# Side-chain preferences of a nanobody modelled against a bacterial DUF1905 domain-containing protein

The surface covered by the nanobody on its target, a bacterial DUF1905 domain-containing protein, consisted largely of β-strands bearing tryptophan and phenylalanine side chains, with lysines contributed by loops and a helical segment. All structures and binding outcomes described here were computed from models of the complex, not measured.

Target sequence: MQTSSSHEAHSFGFTGEVWRWESEKASWFFVTLPIETAEQIRFFFPLRRGFGSIPVQVQIGSSCWKTSIFPDKKSGSFILPLKAPVRTKEGFGEGDDISVEVTVSP

Starting nanobody, numbered sequentially rather than by an antibody scheme: QVQLQESGGGLVQAGGSLRLSCAVSGITFSDYDMYWYRQAPGKQRELVAIIDDKGSPFYADSAKGRFTISRDNTKNTVYLQMDNLKPEDTAVYYCNAEYGLDAYWGQGTQVTVSS

Backbone model:
Amino acid sequence: MQTSSSHEAHSFGFTGEVWRWESEKASWFFVTLPIETAEQIRFFFPLRRGFGSIPVQVQIGSSCWKTSIFPDKKSGSFILPLKAPVRTKEGFGEGDDISVEVTVSP
Amino acid sequence: QVQLQESGGGLVQAGGSLRLSCAVSGITFSDYDMYWYRQAPGKQRELVAIIDDKGSPFYADSAKGRFTISRDNTKNTVYLQMDNLKPEDTAVYYCNAEYGLDAYWGQGTQVTVSS
């Protein structure tokens, strides 16, 4: 019944391929969390279900920043936006595989 | 005290248009990414559009080509122009402001699209 560690931040590591979303006036870059990672996030943070985006801290290489992950209906998972300063600093773009750590807080 | 107040919802015929507004107070609006979500009865809340602090928009597939997000930092307001509305767009629409780990939500505005 009791858990030994509750209501603390938890980190989730994964790899994913960077993909690009484009419109006439903007490009956005994302990685989709693996479904297993999304299921773990939902399990550890059930109070965040149904509220849309989840605020996270993200680590890729030497870059650490704060953003949100968004439910993605098509994959059943979350998508993570990858802003230009991080892509430039870490040297990745569309089609590259990246190793990501997301930290979710209660 | 942070407040997000949506307006502009209502009843509209299929094929029609609505413009939603979300007026924001109690934060430094220009620092925040702004979001529109919607939630239909019995469904999970889903992302519709994002506009970052630099004004760059993103659209979910359901909105792409029909909806336009914009912001006016002088009025602390984000907008969602919705064109060619369909019955499946019927939902409560919420605005959301996020910066770092801070997140704030509006109370929502009902959009109903009749066939």

In the starting model, the binder's CDR2 lay against target Trp21, Trp28, Phe30 and Phe70. CDR1 met target Phe70 and Lys83, CDR3 reached target Ser53, Pro55, Lys66 and Ser68, and framework residues extended the interface. Each trial mutated the binder of the best design so far, termed the baseline.

## 1. Positions 57 and 100

Proline 57 to serine with glycine 100 to serine was predicted to bind more weakly than the baseline. Pro57 had rested on target Ala26 and hydrogen-bonded through its backbone to target Trp28, whereas Gly100 only grazed the surface. The variant could not be placed reliably. Proline's rigidity may have supported the backbone bond, but neither mutation was isolated.

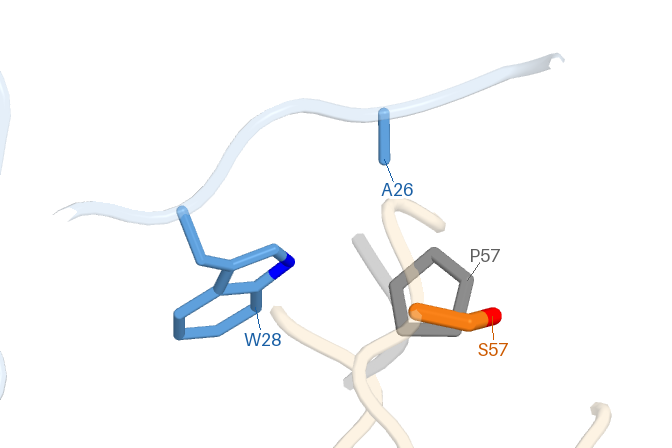
Proline 57 to serine beside target Ala26 and Trp28, with the old side chain gray, the new one orange and target residues blue. In every panel, a dashed line is a polar contact in that particular model; the discussion ignores those that don't recur across predictions.

## 2. Positions 53 and 56

Given aspartate 53 to asparagine and serine 56 to proline, the variant was expected to fall far short of the baseline in binding. Asp53 had been marginal to target Lys83, while Ser56 hydrogen-bonded to target Trp28. No dependable complex emerged. Proline removed the hydroxyl and may have distorted CDR2, although the lost charge could also have contributed.

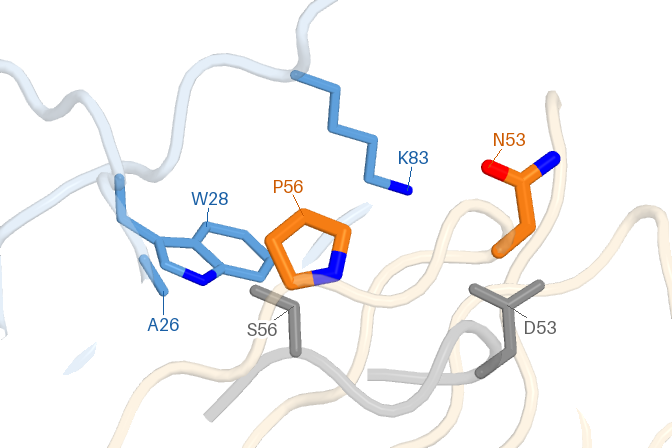
Serine 56 to proline and aspartate 53 to asparagine, with target Ala26, Trp28 and Lys83.

## 3. Positions 56 and 58

Here serine 56 to phenylalanine and phenylalanine 58 to leucine greatly lowered predicted binding. Phe58 had nestled among target Trp21, Trp28 and Phe30. The pair removed both this ring and the hydrogen-bonding hydroxyl of Ser56, and the new contacts remained uncertain.

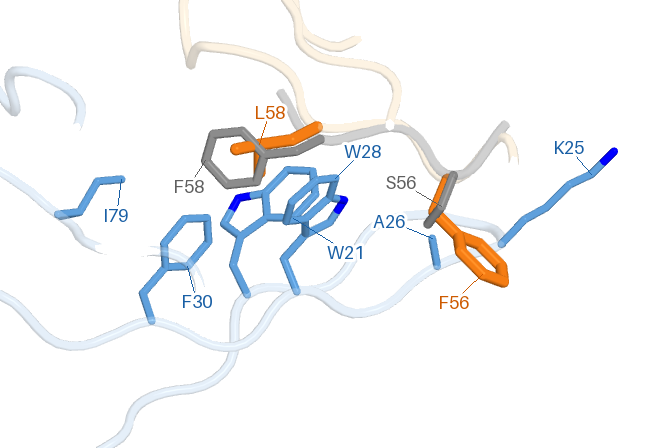
Phenylalanine 58 to leucine and serine 56 to phenylalanine, near target Trp21, Ala26, Trp28 and Phe30.

## 4. Positions 33 and 58

Against the baseline, aspartate 33 to glutamine with phenylalanine 58 to tryptophan was predicted to be roughly equivalent, and was not retained. Trp58 kept the contacts with target Trp21, Trp28 and Phe30. Gln33 lost aspartate's salt bridge to target Lys83 and merely brushed Trp28. Either both mutations were tolerated or their effects cancelled.

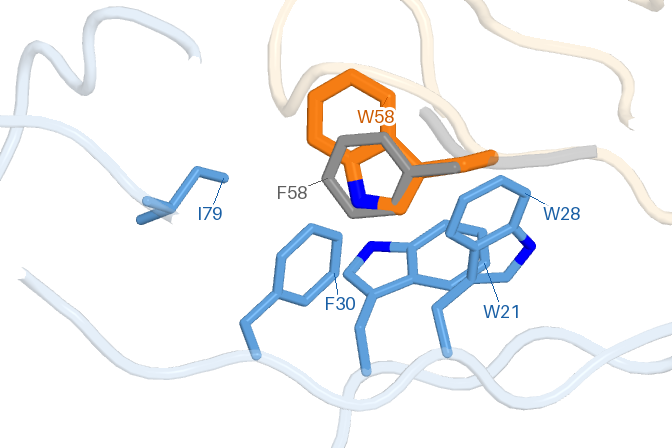
Phenylalanine 58 to tryptophan among target Trp21, Trp28, Phe30 and Ile79.

## 5. Positions 33 and 58

With aspartate 33 to serine and phenylalanine 58 to alanine, binding was expected to fall far below the baseline, and the binder's placement became doubtful. Losing the salt bridge to target Lys83 had been tolerated alongside Trp58, so the missing ring against the target's aromatic cluster was the likelier cause.

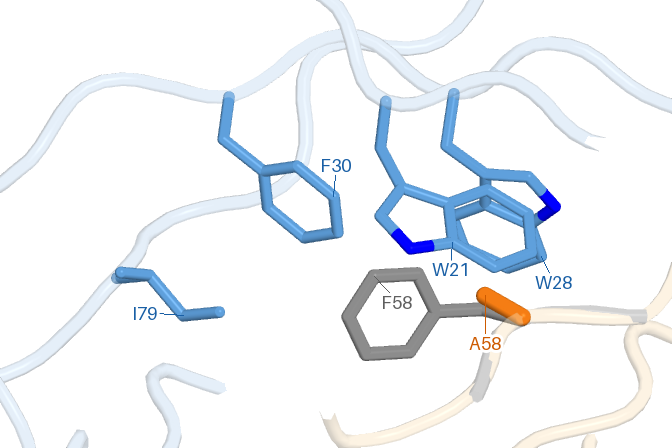
Phenylalanine 58 to alanine, superposed on the baseline pose, with target Trp21, Trp28, Phe30 and Ile79.

## 6. Position 58

Here phenylalanine 58 to leucine alone sharply lowered predicted binding, leaving no trustworthy arrangement of the complex. Leucine is hydrophobic but lacks a broad, flat face, which suggested that target Trp21, Trp28 and Phe30 favored an aromatic partner. This mutation could by itself have explained trial 3.

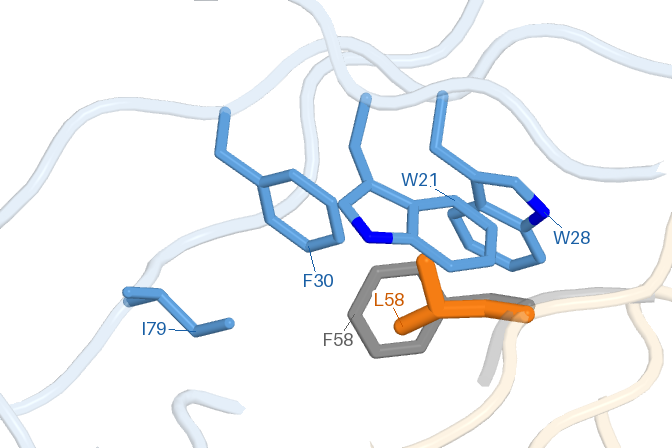
Phenylalanine 58 to leucine facing target Trp21, Trp28, Phe30 and Ile79.

## 7. Positions 50 and 56

Relative to the baseline, isoleucine 50 to proline with serine 56 to glycine gave much weaker computed binding. Ile50 had spanned target Trp28 and Phe70, and Ser56 had bonded to the same tryptophan. The variant's orientation was unresolved. Lost side-chain contacts and a disturbed backbone were both plausible causes.

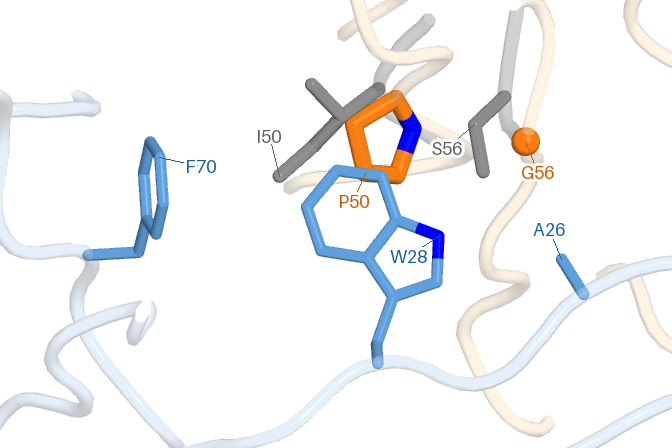
Isoleucine 50 to proline and serine 56 to glycine, with target Ala26, Trp28 and Phe70.

## 8. Positions 58 and 101

Given phenylalanine 58 to tyrosine and leucine 101 to lysine, the variant was expected to surpass the baseline in binding, and both mutations were carried forward. Tyr58 preserved the aromatic packing against target Trp21, Trp28 and Phe30. Leu101 had touched target Pro55 and Lys66, whereas Lys101 kept only the latter. These contacts did not explain the gain or identify its source.

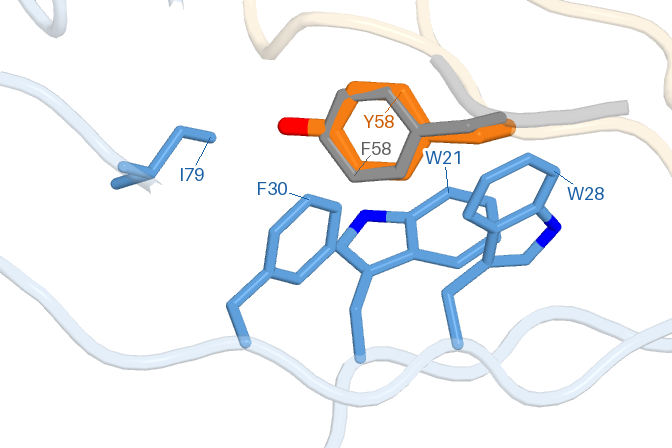
Phenylalanine 58 to tyrosine among target Trp21, Trp28, Phe30 and Ile79.

## 9. Position 50

Here isoleucine 50 to leucine greatly reduced predicted binding, and the complex could not be modelled with confidence. Because the two residues differ in branching rather than size, the fit against target Trp28 and Phe70 probably depended on isoleucine's shape, or on its preference for a strand conformation.

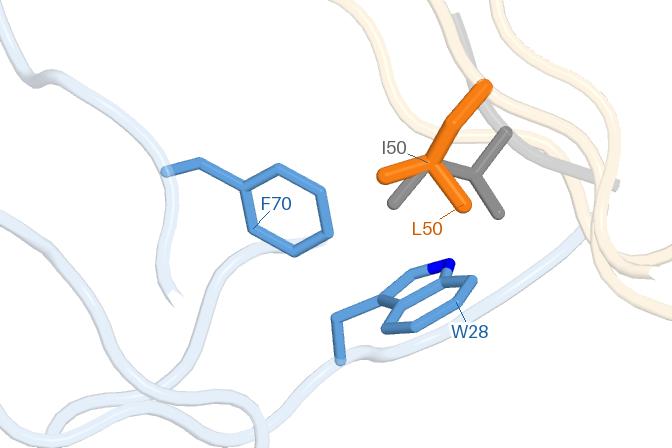
Isoleucine 50 to leucine beside target Trp28 and Phe70.

## 10. Positions 33 and 35

Aspartate 33 to glutamate with tyrosine 35 to methionine was predicted to bind more strongly than the baseline, and replaced it. Glu33 kept the salt bridge to target Lys83, and Met35, like tyrosine, lay against target Phe70. Binder Asp52 gained its own salt bridge to Lys83, while binder Tyr37 hydrogen-bonded to the backbone of target Ser53 in place of its side chain. Better charge pairing may have helped, though neither mutation could be credited alone.

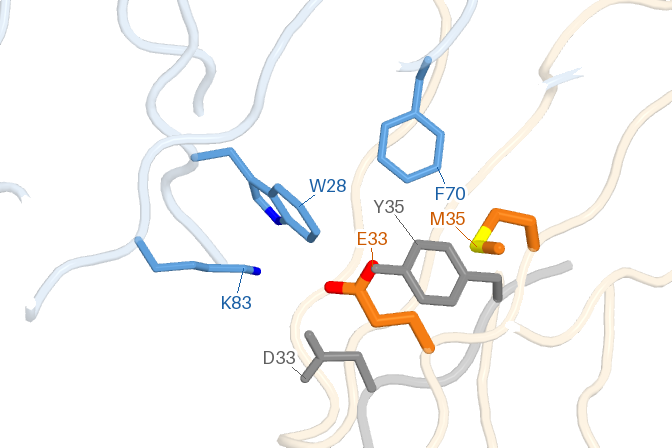
Aspartate 33 to glutamate and tyrosine 35 to methionine, with target Trp28, Phe70 and Lys83.

## 11. Positions 57 and 101

With proline 57 to tryptophan and lysine 101 to tryptophan, the variant was expected to bind far less well than the baseline. Pro57 had lain against target Lys25 and Ala26 while bonding to Trp28, and Lys101 by then had no persistent partner. No reliable geometry was obtained, but the earlier contacts made disruption at position 57 the more plausible cause.

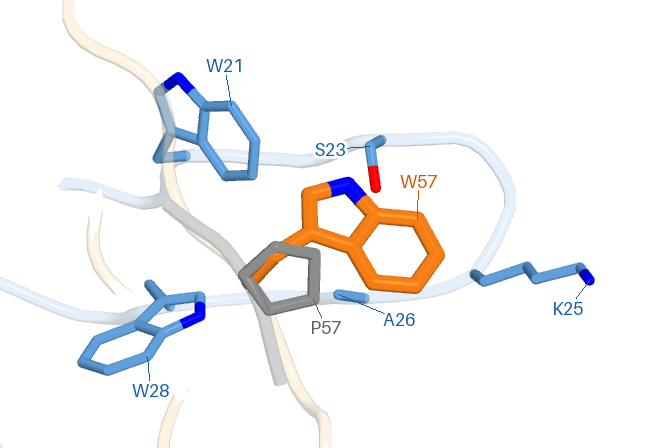
Proline 57 to tryptophan near target Trp21, Lys25, Ala26 and Trp28.

## 12. Position 59

Here tyrosine 59 to methionine greatly raised predicted binding and entered the baseline. Both residues leaned on target Trp21 and hydrogen-bonded to it through the binder's backbone. The unchanged contacts left the gain unexplained, although flexible methionine may have fitted the indole ring more closely.

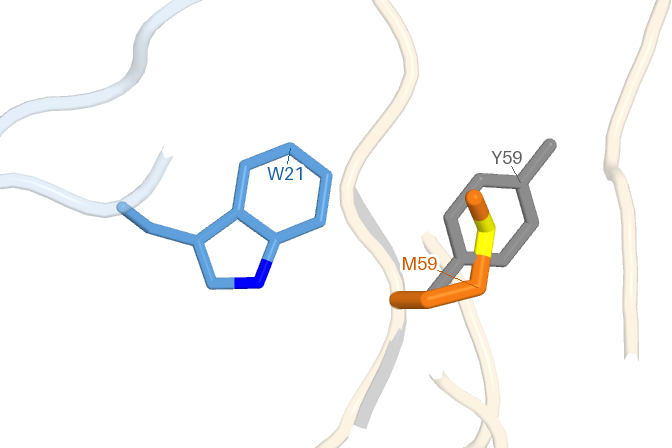
Tyrosine 59 to methionine beside target Trp21.

## 13. Position 98

Compared with the baseline, glutamate 98 to histidine gave weaker modelled binding. Glu98 had hydrogen-bonded to target Ser53 and Ser68, but His98 reached only Ser68. Binder Glu33 also lost its salt bridge to target Lys83, and binder Leu47 its contact with target Phe70. A carboxylate bridging the serines may therefore have helped seat the whole nanobody.

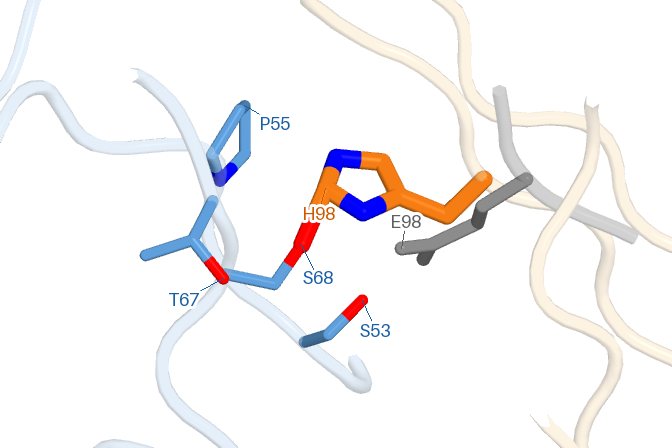
Glutamate 98 to histidine with target Ser53, Pro55, Thr67 and Ser68.

## 14. Positions 33 and 58

Given glutamate 33 to serine and tyrosine 58 to aspartate, binding was expected to drop far below the baseline. Glu33 had paired with target Lys83, and Tyr58 had contacted target Trp21, Trp28, Phe30 and Ile79. The new interface was ill defined. Burying a charge in that nonpolar cluster would probably have been costly, as might losing the salt bridge.

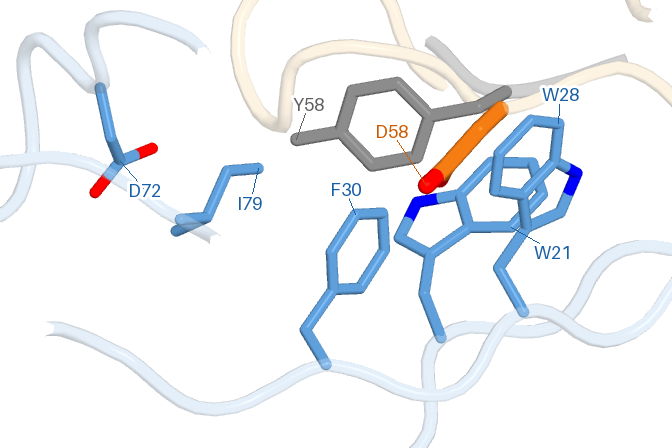
Tyrosine 58 to aspartate, overlaid on the baseline pose, with target Trp21, Trp28, Phe30 and Asp72.

## 15. Positions 56 and 58

Here serine 56 to glutamine and tyrosine 58 to threonine steeply lowered predicted binding and gave no credible placement. Ser56 by then only skimmed target Ala26 and Trp28, so the likelier explanation was that threonine could not replace the ring in the aromatic cluster.

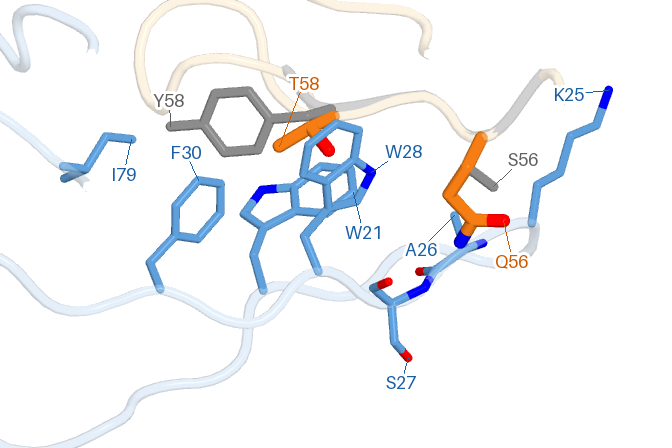
Tyrosine 58 to threonine and serine 56 to glutamine, superposed on the baseline pose, with target Trp21, Ala26, Trp28 and Phe30.

## 16. Positions 57 and 58

Proline 57 to valine with tyrosine 58 to methionine was predicted to bind far more weakly than the baseline, in an uncertain orientation. The pair removed the proline beside target Lys25 and Ala26 and the ring within the cluster. The result agreed with an aromatic preference at position 58, although valine may have shared responsibility.

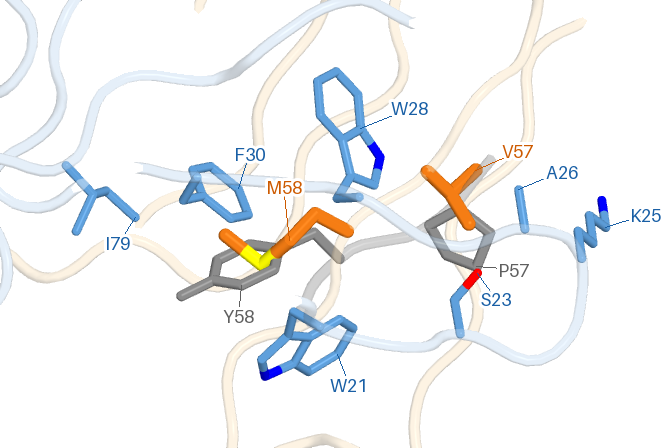
Tyrosine 58 to methionine and proline 57 to valine, near target Trp21, Ala26, Trp28 and Phe30.

## 17. Positions 52 and 58

Given aspartate 52 to glutamate and tyrosine 58 to alanine, the variant was expected to trail the baseline in binding by a wide margin. Asp52 had contacted target Trp28 and Lys83, but the variant's contacts could not be established. Glutamate preserved the charge, whereas alanine would have vacated the aromatic cluster, probably the greater loss.

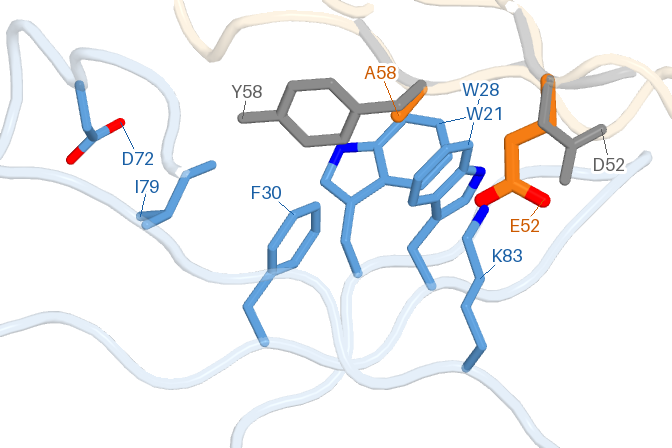
Tyrosine 58 to alanine and aspartate 52 to glutamate, overlaid on the baseline pose, with target Trp21, Trp28, Phe30 and Lys83.

## The resulting design and the target's preferences

The best design arose in trial 12 and carried Glu33, Met35, Tyr58, Met59 and Lys101. Its interface was modelled confidently, and its predicted binding far exceeded that of the starting nanobody.

Final sequence: QVQLQESGGGLVQAGGSLRLSCAVSGITFSDYEMMWYRQAPGKQRELVAIIDDKGSPYMADSAKGRFTISRDNTKNTVYLQMDNLKPEDTAVYYCNAEYGKDAYWGQGTQVTVSS

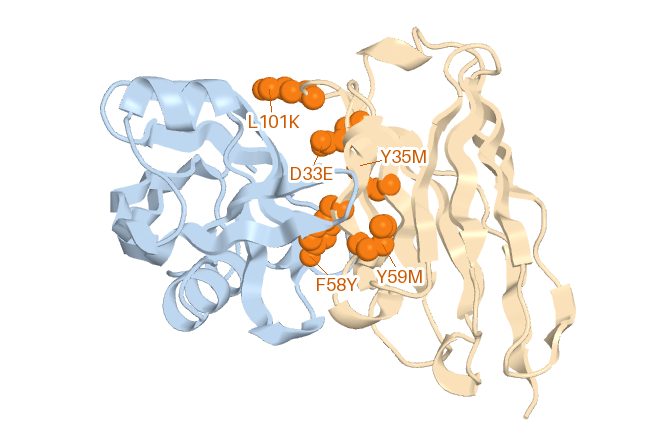
The final complex, with the target pale blue, the binder pale orange and side chains differing from the start as orange spheres.

The predictions favored a binder whose CDR2 closely matched the target's aromatic face: a ring at position 58 against target Trp21, Trp28 and Phe30, isoleucine at 50 across target Trp28 and Phe70, and methionine at 59 on target Trp21. Around this core, they favored glutamate at 98 between target Ser53 and Ser68. Evidence from paired mutations also supported proline at 57, methionine at 35 on target Phe70, and acidic residues at 33 and 52 near target Lys83.

The predictions disfavored histidine at 98, every variant lacking an aromatic residue at 58, and every variant altering Ser56 or Pro57, although neither of those was mutated alone. Even leucine was strongly disfavored at 50 and 58, suggesting that this surface required the proper shape as well as hydrophobicity.